# Editing a minibinder against a diguanylate cyclase

The target was a diguanylate cyclase from Burkholderiales.

Target sequence: MPDALHRLALLESILGAVNLGAIVLDEQHRIVLWNHWMARHSACRTDAVLGQDFFAVYPELRHKRIASAITQALRDNFQSLLSQTLHKAPFPLYTHGAAEGRERMQQAIAVTPINLPASPRHCLIQINDVTIAVGREKLLREQTMVLRSQTFADGLTGIANRRHFDVAIEKEMRRAMRTGSPLSLLMIDIDHFKDYNDHYGHQQGDDCLIRVAAELAAMLQRPTDLLARYGGEEFAAILPDTDAAQALRMAEAIREHAAGLRIPHAKTGNDVKHITVSIGIATPHPQQQPTISALIGAADRALYLAKRAGRNRVMAQPL

Starting binder sequence: MSRLEEIDRLLADMAVVWPDFFDEDNFDPYDEADLDDLFDLFEIYAAAFDTDITLEELDRFVR

Co-folded model of the target and the binder:
């Protein structure tokens, strides 16, 4: 008896001293434990919340990830971790000194089932303040991601590369089929670019590619649009939610802006003595379900026809 | 590091690559269309950065 009372007092002292939030819920979501850390950082005294329904104390959490995590712990005996990246700071918890500010702490949250002999299951909600750690880890990851960013981007122009295009077009085709939304593909090629390189040299050719890529990227204002370098002198644009008429207007604008750069080109073989582009458009009919290969092939055929018709123009081809 | 912590770290790494997508104004973890977009970005990320985390694991983790 005395040893058990001492051990209980020690455990209660430990729970009061730990630098983390601890909440224990029963099967009816009643608060069985609310440690000192929670009382300090939540502005909810322990005596005011013990026995209360957790979702009466935090009604805004009833339909959030924490609610499903509690259910999974209590019903399925499953541990969950709430992603700080996705959920940020679900509890209204603040650092000490909160009178100076309203900054909500960043929170690492775990929900763990508690199984006691001859008792109904409980769950433990653990909350750690990770505000400083998140900032430090983010900086380290940014440095690492800078070294890895080349797998998404063309090394010369900085726009998306062919690999990024291949994954994105599959994604956007699936989305278009699911939603019934229109999707357009543009294939864009710099006219007489081999002759440009032969005359001015490859460094000037590289500068031309950089300038054209930058102009085209600036025209694609929507976050869902993608401009990629598809080949050496070839670009591709994925235009979600874009029908054939909208795609034609965008393609003509792209053609005009590329010409408007007025990059000198002495070896065009015609009266136009600056860089131009030719563009092929493919827009699947809403009821078609083409393969990615068929979509690209249609845009390539349209581009070929634009070149055969005299270059510096846009052509569209049905699938 | 636990498997759950590995998945959470992957999400943090994805947020460094696509910070605008993970902005509160652009992503709602309770919207199925936004979750579909998250899973599509994961497939792009996994192709680029070699991970053994599967789409099934990520789906279970976020639900």
């Amino acid at each position: 008896m005395p040893d058990a009372l001492h051990r209980l007092a020690l455990l209660e002292s430990i729970l009061g001293a730990v630098n983390l939030g601890a909440i224990v819920l029963d099967e009816q979501h009643r608060i069985v434990l609310w440690n000192h850390w929670m009382a300090r950082h939540s502005a909810c005294r322990t005596d005011a919340v013990l026995g209360q329904d957790f979702f009466a104390v935090y009604p805004e959490l009833r339909h959030k990830r924490i609610a499903s995590a509690i259910t999974q712990a209590l019903r399925d005996n499953f541990q969950s971790l709430l992603s700080q990246t996705l959920h940020k700071a679900p509890f209204p918890l603040y650092t000490h000194g909160a009178a100076e500010g309203r900054e909500r702490m960043q929170q690492a949250i775990a929900v763990t089932p508690i199984n006691l002999p001859a008792s109904p299951r409980h769950c433990l909600i653990q909350i750690n303040d990770v505000t400083i750690a998140v900032g430090r880890e983010k900086l380290l990851r940014e440095q690492t991601m800078v070294l890895r960013s080349q797998t998404f981007a063309d090394g010369l122009t900085g726009i998306a590369n062919r690999r990024h295009f291949d994954v994105a077009i599959e994604k956007e085709m699936r989305r278009a089929m699911r939603t019934g939304s229109p999707l357009s593909l543009l294939m864009i090629d710099i006219d007489h670019f081999k002759d440009y390189n032969d005359h001015y040299g490859h460094q000037q050719g590289d500068d031309c590619l950089i300038r054209v890529a930058a102009e085209l990227a600036a025209m694609l204002q929507r976050p869902t649009d993608l401009l990629a370098r598809y080949g050496g002198e070839e670009f591709a644009a994925i235009l979600p939610d874009t029908d054939a008429a909208q795609a034609l207007r965008m393609a003509e604008a792209i053609r005009e802006h590329a010409a408007g750069l007025r990059i000198p080109h002495a070896k065009t073989g015609n009266d136009v003595k600056h860089i131009t582009v030719s563009i092929g458009i493919a827009t699947p009919h809403p009821q078609q379900q083409p393969t990615i290969s068929a979509l690209i092939g249609a845009a390539d055929r349209a581009l070929y026809l634009a070149k055969r018709a005299g270059r510096n123009r846009v052509m569209a081809q049905p699938l | 590091m636990s498997r759950l912590e590995e998945i959470d770290r992957l999400l943090a790494d994805m947020a460094v690559v696509w910070p605008d997508f993970f902005d509160e104004d652009n992503f709602d973890p309770y919207d199925e269309a936004d979750l579909d977009d998250l899973f599509d970005l994961f497939e792009i990320y996994a192709a680029a950065f070699d991970t053994d985390i599967t789409l099934e694991e990520l789906d279970r983790f976020v639900r």

Nothing was measured in a laboratory: every structure was predicted, and each effect was judged from the computed interface.

Variant 1. The binder received glutamate in place of Asp8, leucine in place of Phe22 and histidine in place of Tyr30. Asp8, in helix 1, had touched target Leu81 and hydrogen-bonded to target Ser83. In the following loop, Phe22 had rested against target Thr85 and Leu86, and Tyr30 against target Lys64, Arg65 and His87. Together the edits were predicted to destabilize the complex severely. The binder could not be placed reliably, and no single edit could be blamed. The starting design remained the current lead.

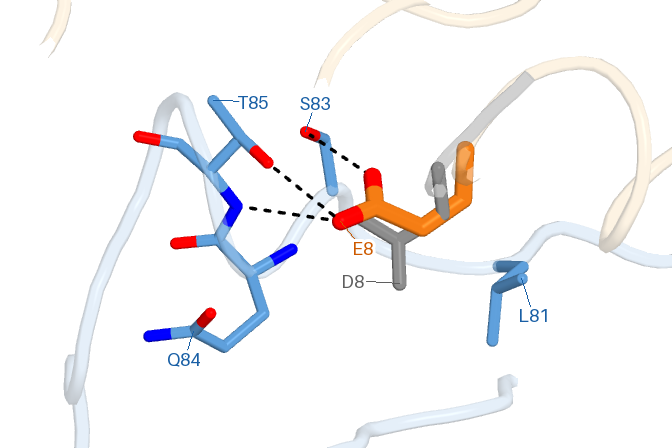
Glutamate (orange) in place of binder Asp8 (gray), with target Leu81, Ser83, Gln84 and Thr85 in blue. Dashes in these pictures mark polar contacts in a single prediction; only those that persist from model to model count as bonds in the text.

Variant 2. Helix 1 took aspartate in place of Arg9, which had formed a salt bridge with target Glu137 but lain close to the positive charge of target Arg141. The edit was predicted to boost binding, and this variant became the current lead. Asp9 made a salt bridge and a backbone hydrogen bond to that arginine, while binder Trp18, Phe21 and Phe22 gained contacts with target Glu170, Arg174 and Lys88, respectively. Relief of the repulsion between the arginines was a likely reason.

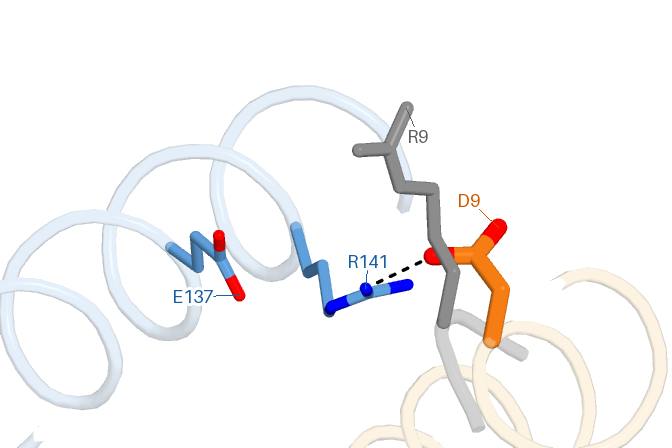
Aspartate in place of binder Arg9, with target Glu137 and Arg141.

Variant 3. This variant combined valine in place of Leu10 in helix 1 with asparagine in place of Ala47 and tyrosine in place of Phe49 in helix 2. Only Phe49 had made steady contact, against target Met145, Arg148 and Phe152. The set was predicted to stabilize the complex, and all three edits were carried forward. Tyr49 kept the old ring's contacts and added a backbone hydrogen bond to target Arg148, Asn47 made another to target Arg163, and Val10 found no lasting partner. Binder Asp13 also gained a salt bridge with target Arg148. The added polar contacts may have helped, though no edit was tested alone.

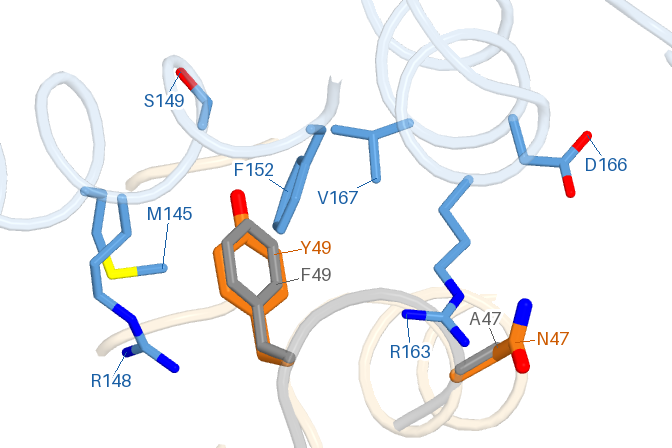
Tyrosine in place of binder Phe49 and asparagine in place of Ala47, with target Met145, Arg148, Phe152 and Arg163.

Variant 4. Serine was put in place of Asp9, which had held target Arg141 through a salt bridge and a backbone hydrogen bond. Predicted binding was essentially unchanged, and the current lead kept aspartate. Ser9 preserved the backbone bond and exchanged the salt bridge for a hydrogen bond. This suggested that the earlier gain owed more to removing arginine than to adding a negative charge.

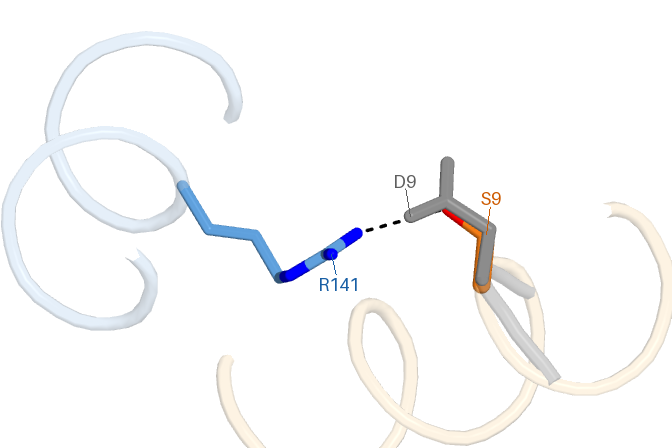
Serine in place of binder Asp9, with target Arg141.

Variant 5. Glutamate in place of Asp9 lengthened the acidic side chain that had paired with target Arg141. The complex was predicted to be about as stable as before, so Asp9 stayed. Glu9 retained the salt bridge without the backbone hydrogen bond. Position 9 appeared tolerant of different polar side chains once the positive charge was gone.

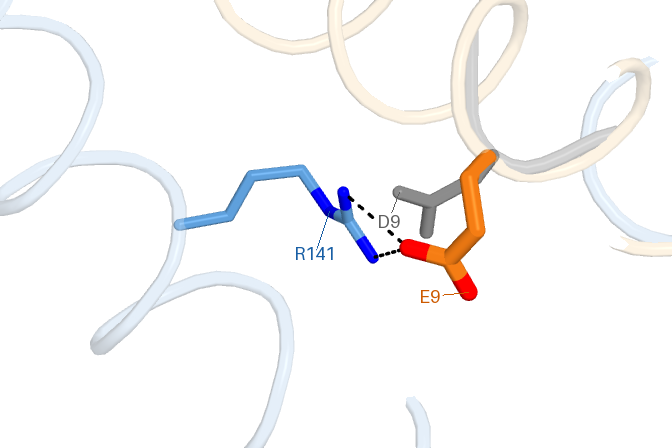
Glutamate in place of binder Asp9, with target Arg141.

Variant 6. Helix 2 received phenylalanine in place of Tyr45, which had only grazed target Met145 and Arg148. The edit left predicted binding much the same and was not retained. Phe45 settled against target Met145, and binder Asp13 gained contact with target Arg141. The tyrosine hydroxyl seemed to contribute little in this setting.

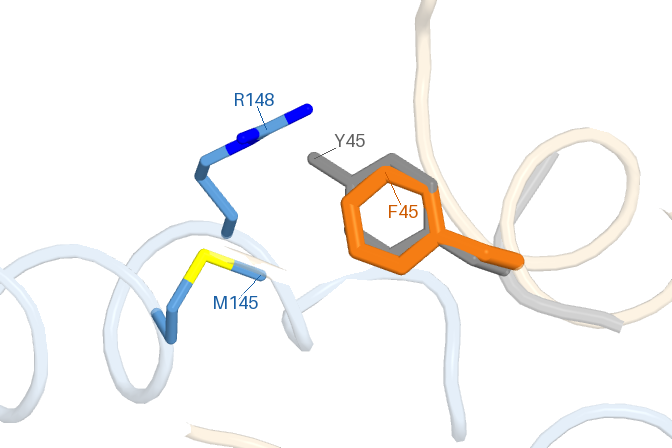
Phenylalanine in place of binder Tyr45, with target Met145 and Arg148.

Variant 7. The edits were proline in place of Leu11, threonine in place of Asn26 and tyrosine in place of Asn47. Leu11, in helix 1, had lain against target Thr85 and Leu86, loop residue Asn26 had brushed target Arg178, and Asn47 had made its backbone hydrogen bond to target Arg163. Binding was predicted to diminish sharply, and the current lead stood. No dependable bound arrangement emerged. Proline lacks the amide hydrogen that helical bonding needs and may have disrupted helix 1, but its effect could not be separated from those of the other edits.

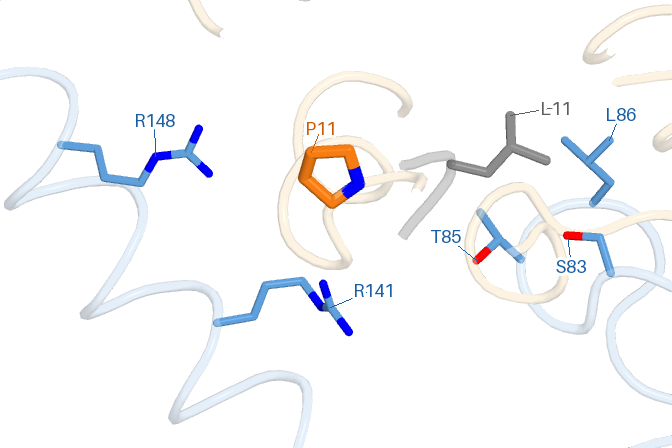
Proline in place of binder Leu11, overlaid on the earlier design's pose, with target Ser83, Thr85, Leu86 and Arg141.

Variant 8. The loop took valine in place of Glu24, which had made only glancing contact with target Lys88. This was predicted to destabilize the complex greatly, and the edit was dropped. Val24 formed a backbone hydrogen bond to that lysine, but the binder shifted. Its Asp13 lost the salt bridge with target Arg148, and its Trp18 lost a hydrogen bond to the backbone of target Val167. A branched, nonpolar side chain may have altered the loop's shape, since the local contacts alone did not explain so large an effect.

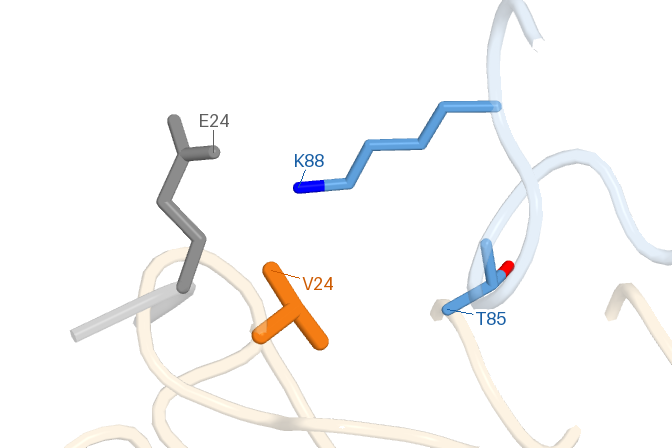
Valine in place of binder Glu24, with the old binder overlaid on the new pose and target Thr85 and Lys88 shown.

Variant 9. Near the start of helix 1, serine stood in place of Leu4, which had nestled against target Gln79, Ser80 and Leu81. The edit was predicted to diminish binding, so leucine was kept. Ser4 reached only target Leu81, and binder Asp8 lost its contact with that residue. Serine was probably too small and polar to cover this patch.

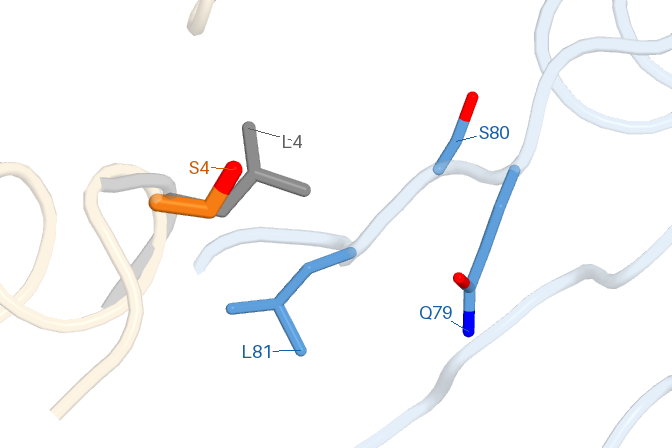
Serine in place of binder Leu4, with target Gln79, Ser80 and Leu81.

Variant 10. Glutamine was introduced in place of Asp13, a helix 1 residue that had formed salt bridges with target Arg141 and Arg148 and touched target Met145. A large destabilization of the complex was predicted, and the current lead was unchanged. Gln13 held no persistent contact, and binder Asp9 and Ala12 also lost interactions with target Arg141. A negative charge between the target's arginines apparently anchored this stretch of helix in a way that a neutral amide could not.

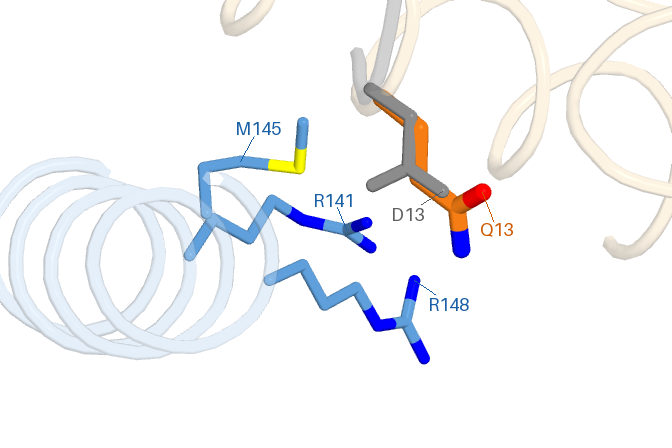
Glutamine in place of binder Asp13, with target Arg141, Met145 and Arg148.

Variant 11. This variant carried tryptophan in place of Phe27 in the loop, with tryptophan in place of Leu41 and isoleucine in place of Tyr45 in helix 2. Phe27 had touched target Leu86, Leu41 had touched target Glu170, and Tyr45 had skimmed target Met145 and Arg148. The combination was predicted to destabilize the complex and was set aside. Trp27 added a hydrogen bond to the backbone of target Leu86, Trp41 met target Val167, and Ile45 met target Phe152. Binder Trp18, however, lost its hold on target Val167 and Glu170. Crowding by the bulky Trp41 was one possible cause, though no variant isolated it.

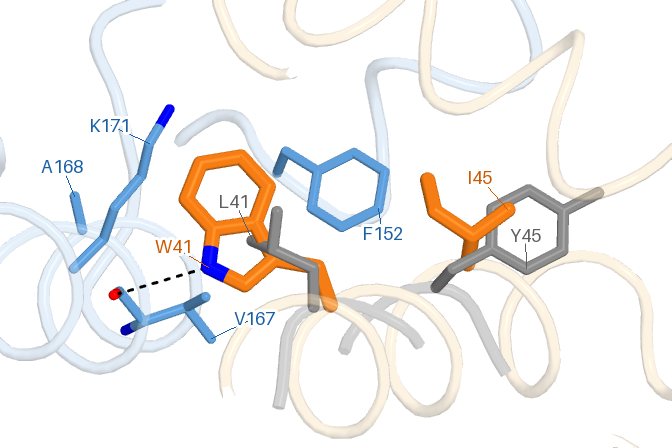
Tryptophan in place of binder Leu41 and isoleucine in place of Tyr45, with the old binder overlaid on the new pose and target Phe152, Val167 and Lys171 shown.

Variant 12. Isoleucine was put in place of Phe21, whose ring had extended from the loop to lie against target Arg174. Predicted binding diminished, and the current lead kept phenylalanine. Ile21 had no steady partner, and binder Trp18 lost contacts with target Val167 and Glu170, although binder Asp40 gained a salt bridge with target Arg174. A flat ring probably suited the arginine's planar end better than a branched aliphatic group did.

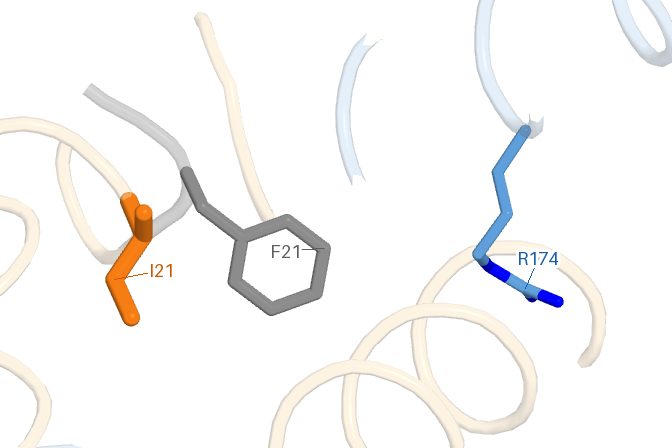
Isoleucine in place of binder Phe21, with target Arg174.

Variant 13. The loop received histidine in place of Phe22, which had covered target Thr85 and Leu86 and made a backbone hydrogen bond to target Lys88. The edit was predicted to diminish binding substantially and was discarded. His22 maintained none of these contacts. Binder Phe21 now reached target Leu86, but binder Leu11 and Trp18 both lost interactions. The smaller, more polar ring was likely a poor match for this largely nonpolar surface.

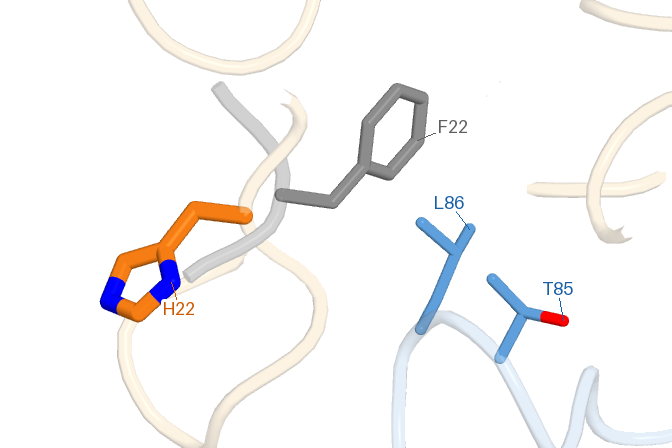
Histidine in place of binder Phe22, with target Thr85 and Leu86.

Variant 14. Here the loop had isoleucine in place of Asp20, which had touched target Arg174 and formed a salt bridge with target Arg178. The prediction was a strongly destabilized complex, so Asp20 was retained. The binder moved, bringing Ile20 against target Phe152 and His164 and breaking the bonds between binder Asp9 and target Arg141. Exchanging a charge partner for a hydrophobic group may have drawn the loop toward a different surface at the expense of helix 1.

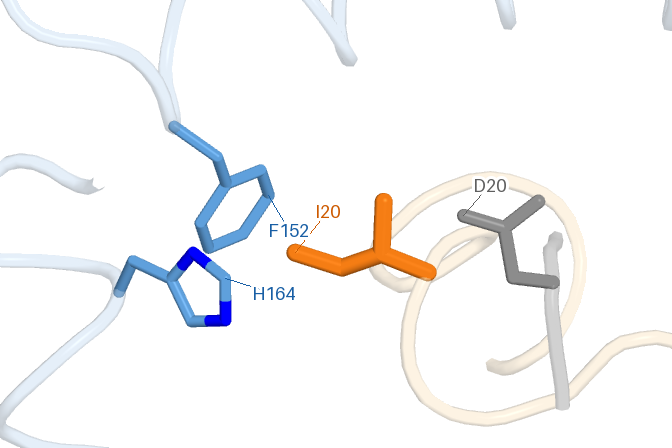
Isoleucine in place of binder Asp20, with the old binder overlaid on the new pose and target Phe152 and His164 shown.

Variant 15. Helix 3 took methionine in place of Val62, which had rested against target Leu86. Binding was predicted to diminish, and valine stayed. Met62 kept that contact and added a backbone hydrogen bond to target Arg65, while binder Arg63 gained one to target Gln72. These contacts did not explain the result, though ordering a longer, more flexible side chain may have carried a cost.

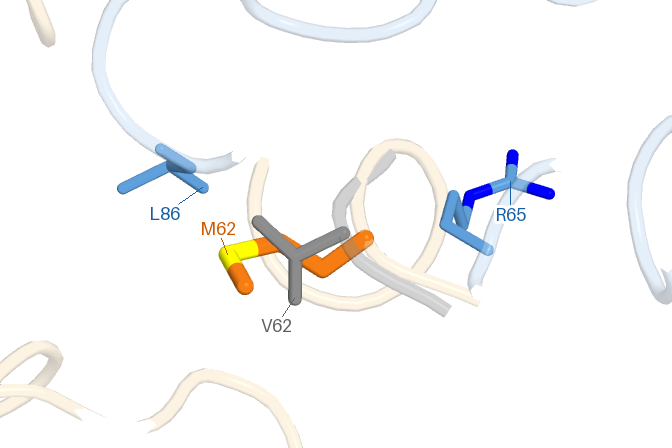
Methionine in place of binder Val62, with target Arg65 and Leu86.

Variant 16. Glutamate was introduced in place of Tyr30. This loop tyrosine had lain against target Lys64, Arg65 and His87, hydrogen-bonding to the histidine and to the arginine's backbone. The edit was predicted to stabilize the complex, and the variant became the current lead. Glu30 gave up target His87 but kept the other contacts. Binder Pro29 reached target Leu86, and binder Val62 and Arg63 gained backbone hydrogen bonds to target Arg65 and Gln72, respectively. A negative charge probably suited this basic patch, although no salt bridge appeared.

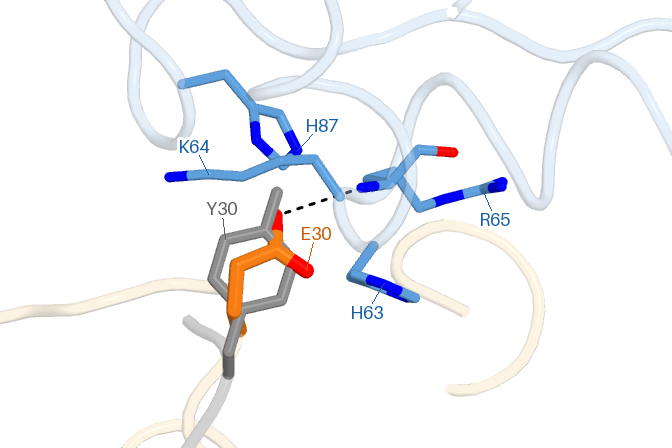
Glutamate in place of binder Tyr30, with target His63, Lys64, Arg65 and His87.

Variant 16 was the best design overall and was predicted to bind far more strongly than the starting binder. It carried aspartate in place of Arg9, valine in place of Leu10, glutamate in place of Tyr30, asparagine in place of Ala47 and tyrosine in place of Phe49.

Final binder sequence: MSRLEEIDDVLADMAVVWPDFFDEDNFDPEDEADLDDLFDLFEIYANAYDTDITLEELDRFVR

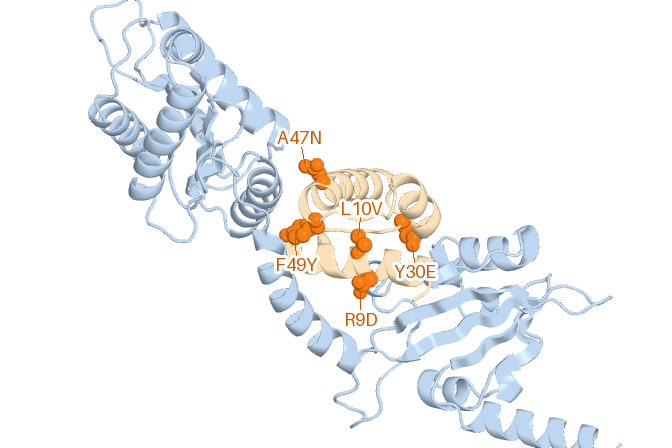
The whole final complex, with the target in pale blue, the binder in pale orange and the side chains that differ from the start as orange spheres.

The predictions favored a binder that met the target's basic patches with acidic side chains: Asp13 between target Arg141 and Arg148, Asp20 beside target Arg178, and Glu30 near target Lys64 and Arg65. At binder position 9, aspartate, glutamate and serine served about equally, whereas arginine was disfavored.

They also favored nonpolar cover for target Leu81, Thr85 and Leu86. Single edits supported binder Leu4, Phe22 and the compact Val62, while binder Leu11, Phe27 and Phe61 touched the same region without being tested alone. Elsewhere, binder Phe21 was preferred to isoleucine against target Arg174, and binder Tyr49 kept an aromatic ring against target Met145, Arg148 and Phe152. Binder Trp18 was never edited, but several poorer variants lost its contacts with target Val167 or Glu170.

The changes to avoid, by these predictions, were removing the charge at binder position 13 or 20, putting smaller polar residues at 4 or 22, lengthening the side chain at 62, and introducing valine at 24, where even a lightly engaged loop residue appeared to influence how the whole binder sat.